Biochemist: The site on SarZ, a bacterial HTH-type transcriptional regulator, mixes greasy helical surface with charged side chains. How can a 67-residue minibinder cover the first without stranding the second?

The target: MELKKTVDFHIKSTWHAITRMYNNIASKYDISQTIGYVLINIAKEGTPATKIAPLMGMEPTSLSRLLKNIEAKGLIYRKGDEDDKRIVRIYLTDEGIAKRKIAKQTILNFNEKLMQRLSNEDVKHMVKVFDIIKQCVHDEIGENINDLENNN

The starting binder: QPFSLSDFDFDSDDDMEDIKAYADYLVKRQEEKNGTSFSPEEAEKVKELFVGMLAMFFGMDPAAVNQ

The two are predicted to dock like this:
């Protein structure tokens, strides 16, 4: 089977198409999709900087660089936690709040339009397909663990 | 009347709570659009799919969401 015909190629290709669309929309607001994602993961009462990277599945050094860029754009600020000054909390500025709202609404609006095109049968088939993929992944991990144990 | 995005409050302090509430809304909207209901088991699986999709679109690690 050619790599362009694999399930994971189609998943990756579709995700890239969605990412390009979100970056095109985000550029109208002088941000990127990635900046939008960071803003979404900052709560109103601020979020500890150490909690953002795991929540987003990012490396801490990559997030640290990105936060400096976002701060330079005037979208966030940093402040020590009131209860524990060793904790640095990331807060949204007023413009950061406005951009976060736009990012959330953009994502939700696209998904609502997408769901309007899907029947209940389409949704049920999509659930079944992803359940099968997850099970195959789970079984493959189990085989590799067993192989390692047997070879040792 | 169909549910709309404007009926949903996104100023919650917990984005996971927002995602789960929106996933419930999407399940109900899908049922209303098609004039039929999912079984309780189907609805839970469809909700889990929507939660995972929304978490990924919000830039969250889906593994952290399914706890």
């Amino acid at each position: 089977m050619e790599l362009k015909k694999t399930v994971d190629f189609h998943i990756k290709s579709t995700w890239h198409a969605i990412t390009r669309m979100y970056n095109n929309i985000a550029s109208k607001y002088d941000i990127s999709q990635t900046i939008g994602y960071v803003l979404i993961n900052i709560a109103k009462e601020g979020t500890p900087a150490t909690k953002i990277a795991p929540l987003m599945g990012m490396e801490p050094t990559s997030l640290s660089r990105l936060l400096k860029n976002i701060e330079a754009k005037g979208l966030i600020y940093r402040k020590g936690d009131e209860d524990d000054k060793r904790i640095v909390r990331i807060y949204l500025t007023d413009e950061g709040i406005a951009k976060r709202k736009i990012a959330k609404q953009t994502i939700l609006n696209f998904n609502e339009k997408l769901m309007q095109r899907l029947s209940n049968e389409d949704v049920k088939h999509m659930v079944k397909v992803f359940d099968i993929i997850k099970q195959c992944v789970h079984d493959e991990i189990g085989e590799n663990i067993n192989d390692l144990e047997n070879n040792n | 009347q169909p549910f709309s995005l404007s009926d949903f409050d996104f100023d919650s302090d917990d984005d996971m709570e927002d995602i789960k509430a929106y996933a419930d809304y999407l399940v109900k909207r899908q049922e209303e659009k098609n004039g039929t209901s999912f079984s309780p088991e189907e609805a839970e699986k469809v909700k889990e799919l929507f939660v995972g999709m929304l978490a990924m679109f919000f830039g969250m690690d889906p593994a952290a969401v399914n706890q």

Structural biologist: It has to match both shape and charge. Every structure and outcome here is computed, with nothing measured in an assay. The starting binder has no reliable docked position, so we begin without contacts to go on.

Biochemist: Is predicted binding enhanced by F3W, in the binder's opening loop?

Structural biologist: No, essentially unaltered. The larger ring leaves the binder without a defined placement, and the starting design remains the current lead.

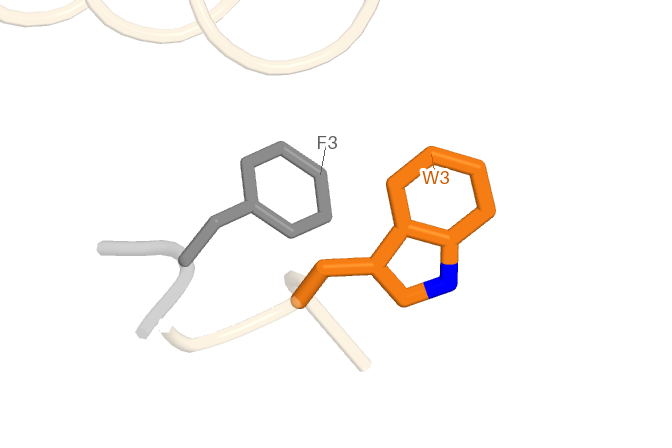
F3W, with no target residue near enough to draw; close-ups show old side chains in gray, new ones in orange and target residues in blue. Each close-up shows one of several predicted models, with close polar atoms joined by dashes; the text counts only contacts that most of the models share.

Biochemist: F3V and L5W in that loop, with Q30Y in helix 1: keep or toss?

Structural biologist: Either; predicted binding is unaffected. Redistributing the bulky side chains yields no settled complex, so the lead stays.

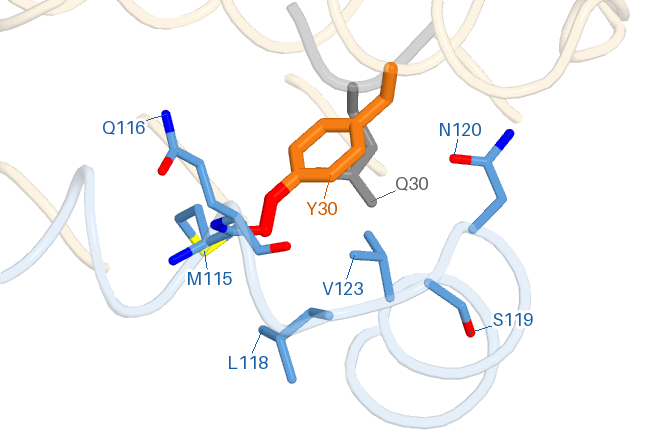
Q30Y near target M115, L118 and V123.

Biochemist: Does the variant with loop mutations D11E and T36D, plus N34Q in helix 1, retain, exceed or fall short of the lead's binding?

Structural biologist: It retains it, by prediction. Two side chains lengthen and one becomes acidic, but docking remains uncertain and none is adopted.

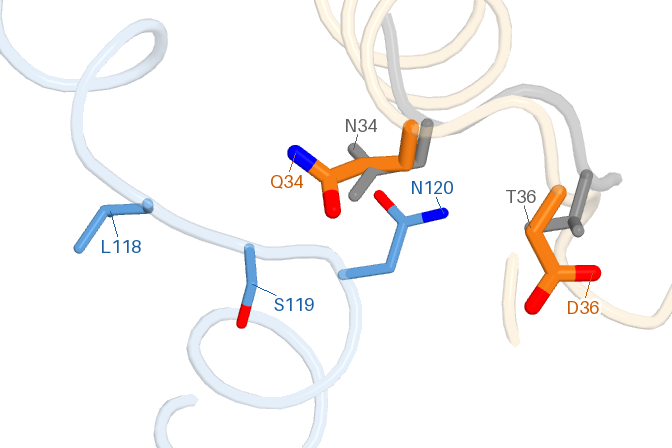
N34Q and T36D near target L118, S119 and N120.

Biochemist: Does binding get worse or better with L5V alone?

Structural biologist: Most likely neither, the prediction says. Shortening this greasy loop residue gives no dependable placement either, and we leave it behind.

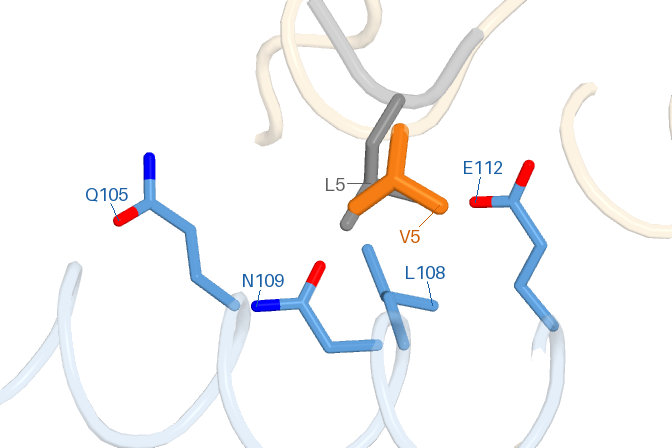
L5V near target Q105, L108, N109 and E112.

Biochemist: Is binding enhanced by D11S in the loop, Q30D in helix 1 and K45V in helix 2?

Structural biologist: No, it is predicted to diminish, so we drop them. All three alter charge, but without a trustworthy complex, contacts cannot tell us why.

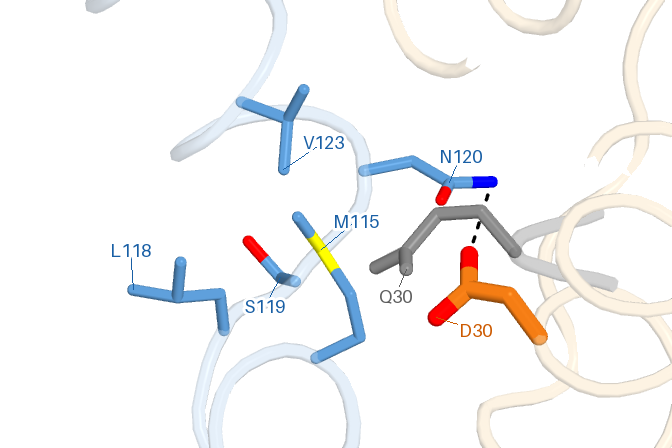
Q30D near target M115, L118 and N120.

Biochemist: D15G in helix 1, with E42K and F57Y in helix 2: keep or toss?

Structural biologist: Toss; modelled binding worsens. Glycine can loosen a helix, the lysine reverses a charge and the tyrosine adds a hydroxyl, but with docking still unresolved I cannot single out a cause.

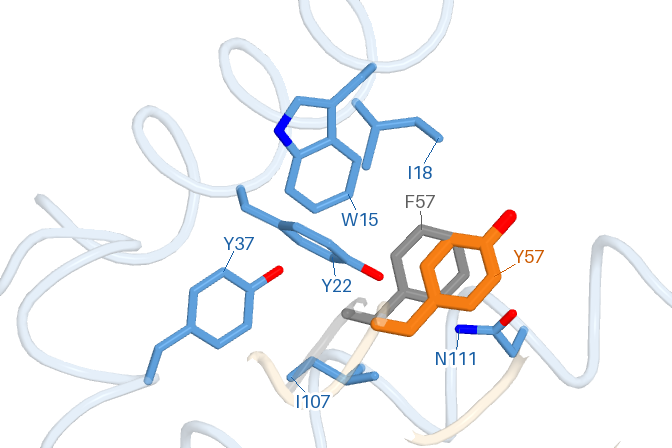
F57Y near target W15, I18, Y22 and Y37.

Biochemist: How does the variant with loop mutations F10V and S37K, plus F50V in helix 2, compare with the lead?

Structural biologist: It exceeds the lead's predicted binding and takes its place, with a credible complex at last. Binder V10 lies against target K101 and K104, and its backbone hydrogen-bonds to K104. Binder K37 and V50 make no lasting target contact. Perhaps valine fits the lysines' hydrocarbon stems, though the other two mutations could help indirectly.

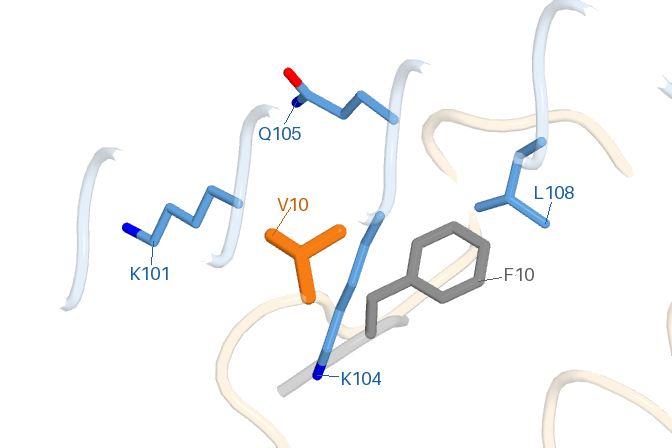
F10V near target K101, K104, Q105 and L108.

Biochemist: In this lead, binder F57 rests on target W15, I18 and Y22. Does binding get worse or better with F57L?

Structural biologist: Worse, most likely, and the modelled complex loses its definition. This is a lone mutation, so we keep phenylalanine. Leucine is greasy too, which suggests that this aromatic-rich patch needs the ring's breadth and shape.

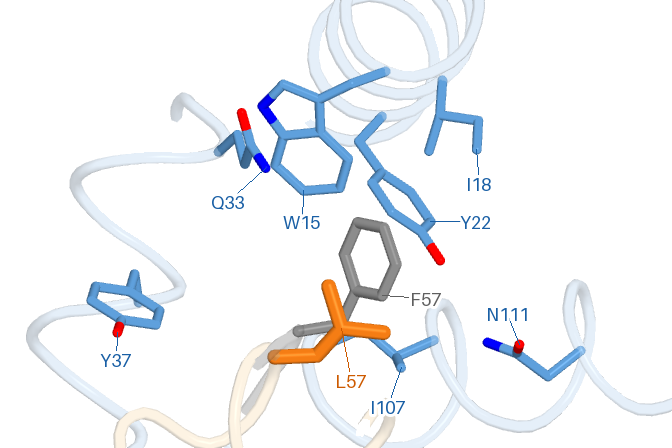
F57L near target W15, I18 and Y22.

Biochemist: Next come L5A, D18L and L49F. Binder L5 touches target L108 and N109, D18 in helix 1 has no steady partner, and L49 in helix 2 meets target M126 and V127. Is binding enhanced?

Structural biologist: Yes, greatly enhanced in the prediction, and all three enter the lead. F49 keeps the leucine's partners and reaches target F130. A5 keeps its position's contacts and adds a backbone hydrogen bond to target E112, while L18 only grazes target K104. Elsewhere, binder Y22 and Y25 gain hydrogen bonds and binder F8 slips off target L108. Fuller coverage of the greasy patch and a resettled loop are plausible reasons, but their shares are inseparable.

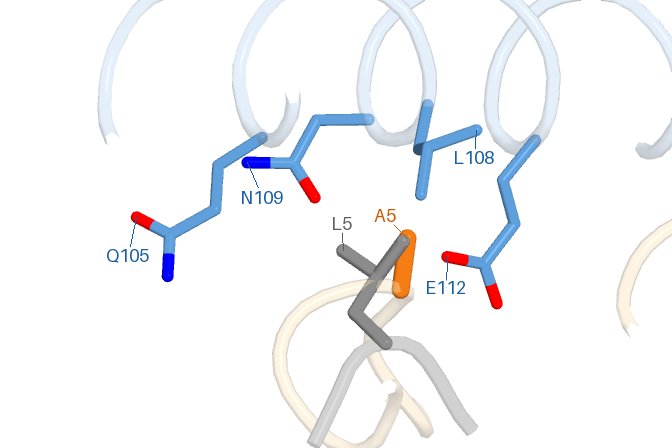
L5A near target L108, N109 and E112.

Biochemist: Binder L26, in helix 1, leans on target E112. L26R: keep or toss?

Structural biologist: Keep; predicted binding improves, giving a new lead. R26 forms a salt bridge with E112 and lies against target M115. Binder R29 gives up its own bridge to E112, and binder F3 gains target L108 and N109. The bridge has thus changed hands, so the benefit may come from a long, polar-tipped side chain reaching M115, or from the shifts elsewhere.

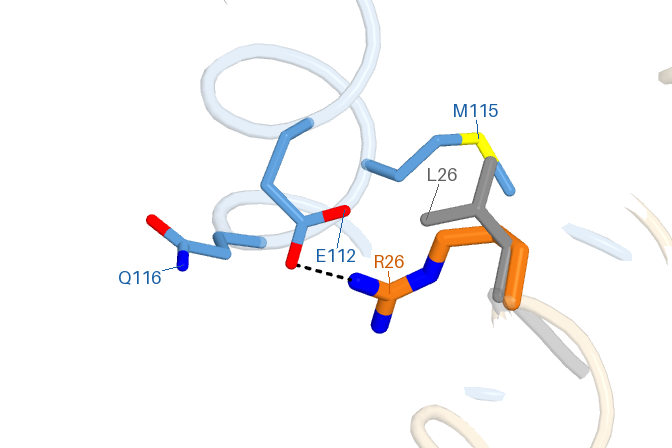
L26R near target E112, M115 and Q116.

Biochemist: Now T36N, F57I and M60T. Binder T36 hydrogen-bonds to target N120, F57 covers target W15, I18, Y22 and I107, and loop residue M60 brushes target N41 and L55. Where does this variant stand?

Structural biologist: It falls short of the lead's predicted binding and is dropped. I57 touches target Y37 and I107 but abandons the other three partners, and binder M56 also loses W15. N36 retains only the backbone hydrogen bond, and T60 has no steady contact. Given the leucine result, I suspect the missing ring, though it is not isolated here.

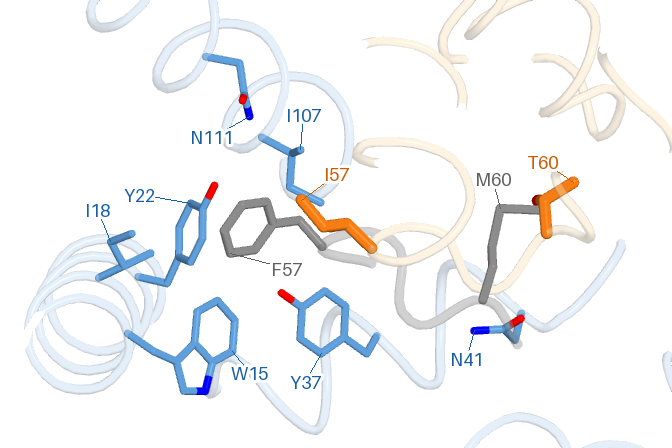
F57I and M60T near target W15, I18, Y22, Y37 and N41.

Biochemist: Consider D13G, Q30R and D61V. Binder loop residue D13 touches target A43, hydrogen-bonds to the K44 backbone and pairs with R100. Binder Q30 engages the target's L118 backbone and V123, while D61 skims target L55. Worse or better?

Structural biologist: Much worse, by prediction, so the lead stands. G13 holds nothing steadily, and binder D11 trades its salt bridge with target K44 for one with R100. R30 hydrogen-bonds to target M115, L118 and N120 but leaves V123, and V61 still skims L55. Removing an acid from this basic patch probably costs more than any new hydrogen bonds repay.

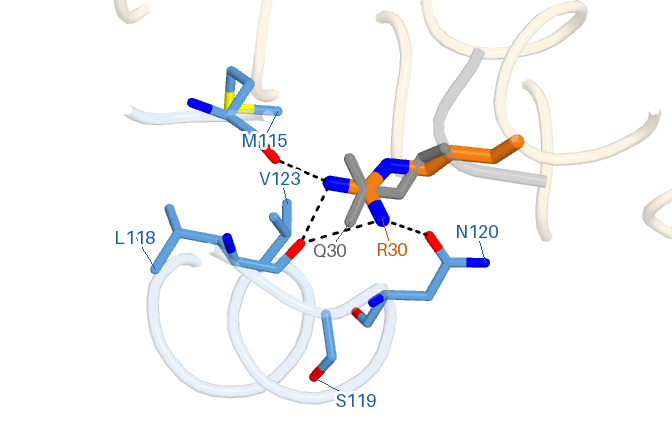
Q30R near target M115, L118, N120 and V123.

Biochemist: Is binding enhanced by A5E, S12G and D13E? Binder A5 now touches target Q105 and L108, the S12 backbone hydrogen-bonds to target K104, and D13 holds the contacts just described.

Structural biologist: No, predicted binding is diminished, and we discard them. E5 loses L108, and G12 barely reaches K104. E13 still touches target K44 but loses the R100 bridge and sits near target E45, a like charge. Binder D11 loses its K44 bridge too. Charge alone seems insufficient: aspartate's shorter reach may matter, although the other mutations could also unsettle the loop.

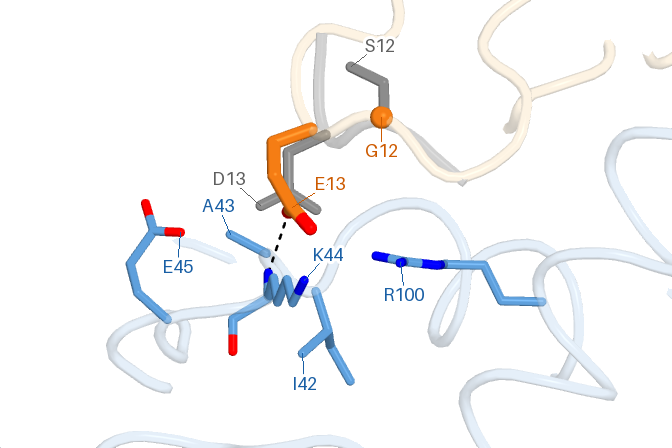
D13E and S12G near target K44, E45 and R100.

Biochemist: Then F8M, M53L and F58Y. Binder F8 and M53 lightly touch target L108 and N111, respectively. F58, in helix 2, sits against target I40, K104 and I107, with a backbone hydrogen bond to N41. Keep or toss?

Structural biologist: Toss; modelled binding worsens sharply. Y58 keeps the packing and hydrogen-bonds to the K104 backbone, but the N41 bond disappears. M8 settles on L108 as binder F3 loses L108 and N109, and L53 still only brushes N111. The hydroxyl may shift the ring, or methionine may displace F3; the contacts don't fully explain so large a drop.

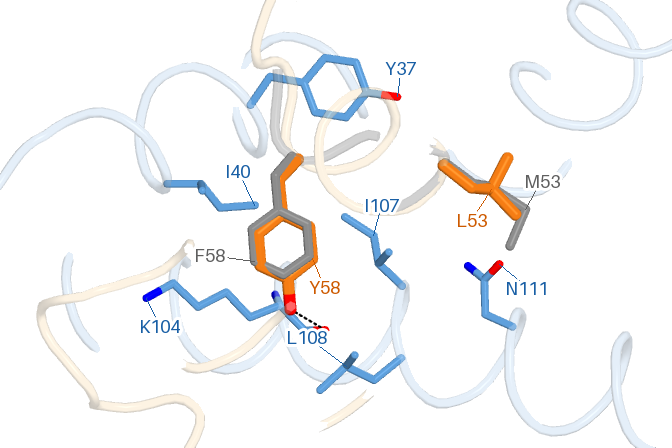
F58Y and M53L near target I40, K104, I107 and N111.

Biochemist: What of R26E, F38W and A63E? Binder R26 engages target E112 and M115, loop residue F38 lies on target N120 and K124, and A63 in helix 3 has no steady partner.

Structural biologist: The variant retains about the same predicted binding, and the lead is unchanged. E26 loses the salt bridge but keeps M115, W38 adds target V123, and E63 stays unengaged. Binder A5 gains contacts as F3 loses them. Either the bridge is dispensable or those gains offset its loss.

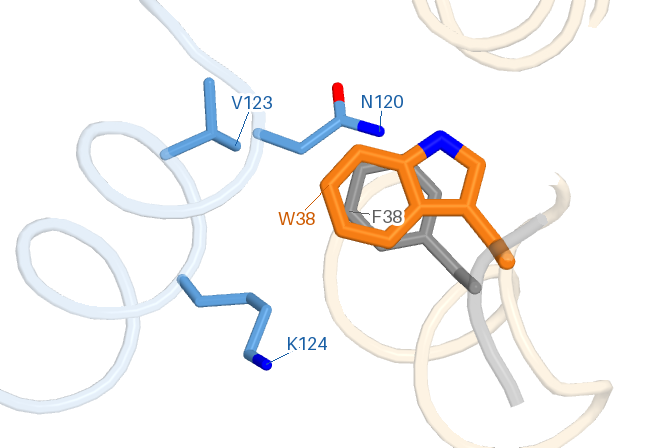
F38W near target N120, V123 and K124.

Biochemist: Take E42S, M53Q and M60F. Binder E42 forms a salt bridge with target K124, while M53 grazes target N111 and M60 grazes N41 and L55. Worse or better?

Structural biologist: Far worse, in the prediction, so none is kept. No reliable complex remains to inspect. Losing the bridge could matter, as could making position 53 polar or position 60 bulkier.

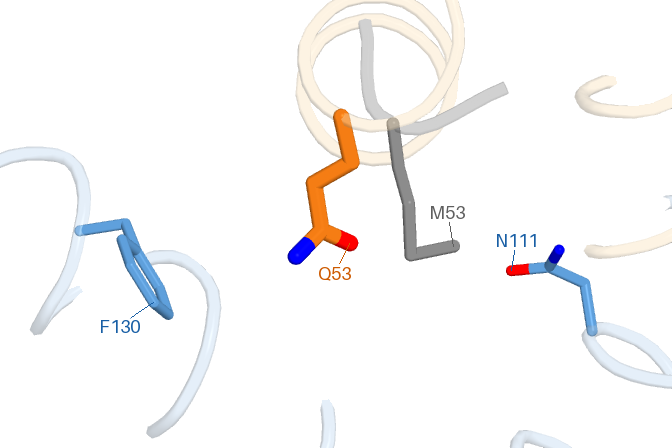
M53Q, laid onto the earlier design's pose, near target N111 and F130.

Biochemist: Which design comes out best overall?

Structural biologist: The one carrying L5A, F10V, D18L, L26R, S37K, L49F and F50V. It has a well-defined modelled interface and far better predicted binding than the start.

Its sequence: QPFSASDFDVDSDDDMELIKAYADYRVKRQEEKNGTKFSPEEAEKVKEFVVGMLAMFFGMDPAAVNQ

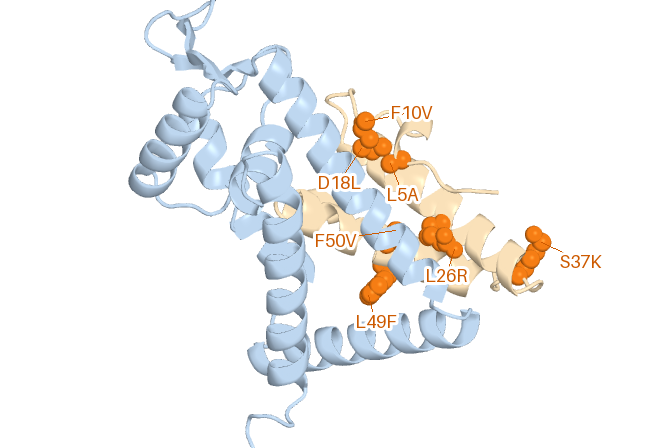
The final complex, with the target pale blue, the binder pale orange and side chains differing from the start as orange spheres.

Biochemist: So what does this target want from a binder?

Structural biologist: The predictions favor phenylalanines along helix 2: F57 against target W15, I18 and Y22, F58 against target I40 and I107, and F49 against target M126, V127 and F130. In the opening loop, they favor small nonpolar residues at 5 and 10, and aspartates at 11 and 13 facing target K44 and R100.

Along helix 1, binder Y22 and Y25 hydrogen-bond to target E112, and position 26 appears to suit a long polar side chain reaching target M115. Binder Q30, N34 and T36 supply hydrogen bonds around target L118 and N120, while binder E42 pairs with target K124.

The predictions argue against aliphatic replacements at 57 and, more tentatively, against removing or lengthening the acid at 13, adding a hydroxyl at 58 or losing the charge at 42. Only the preferences at 57 and 26 have support from lone mutations; the rest are inferred from combinations and modelled contacts.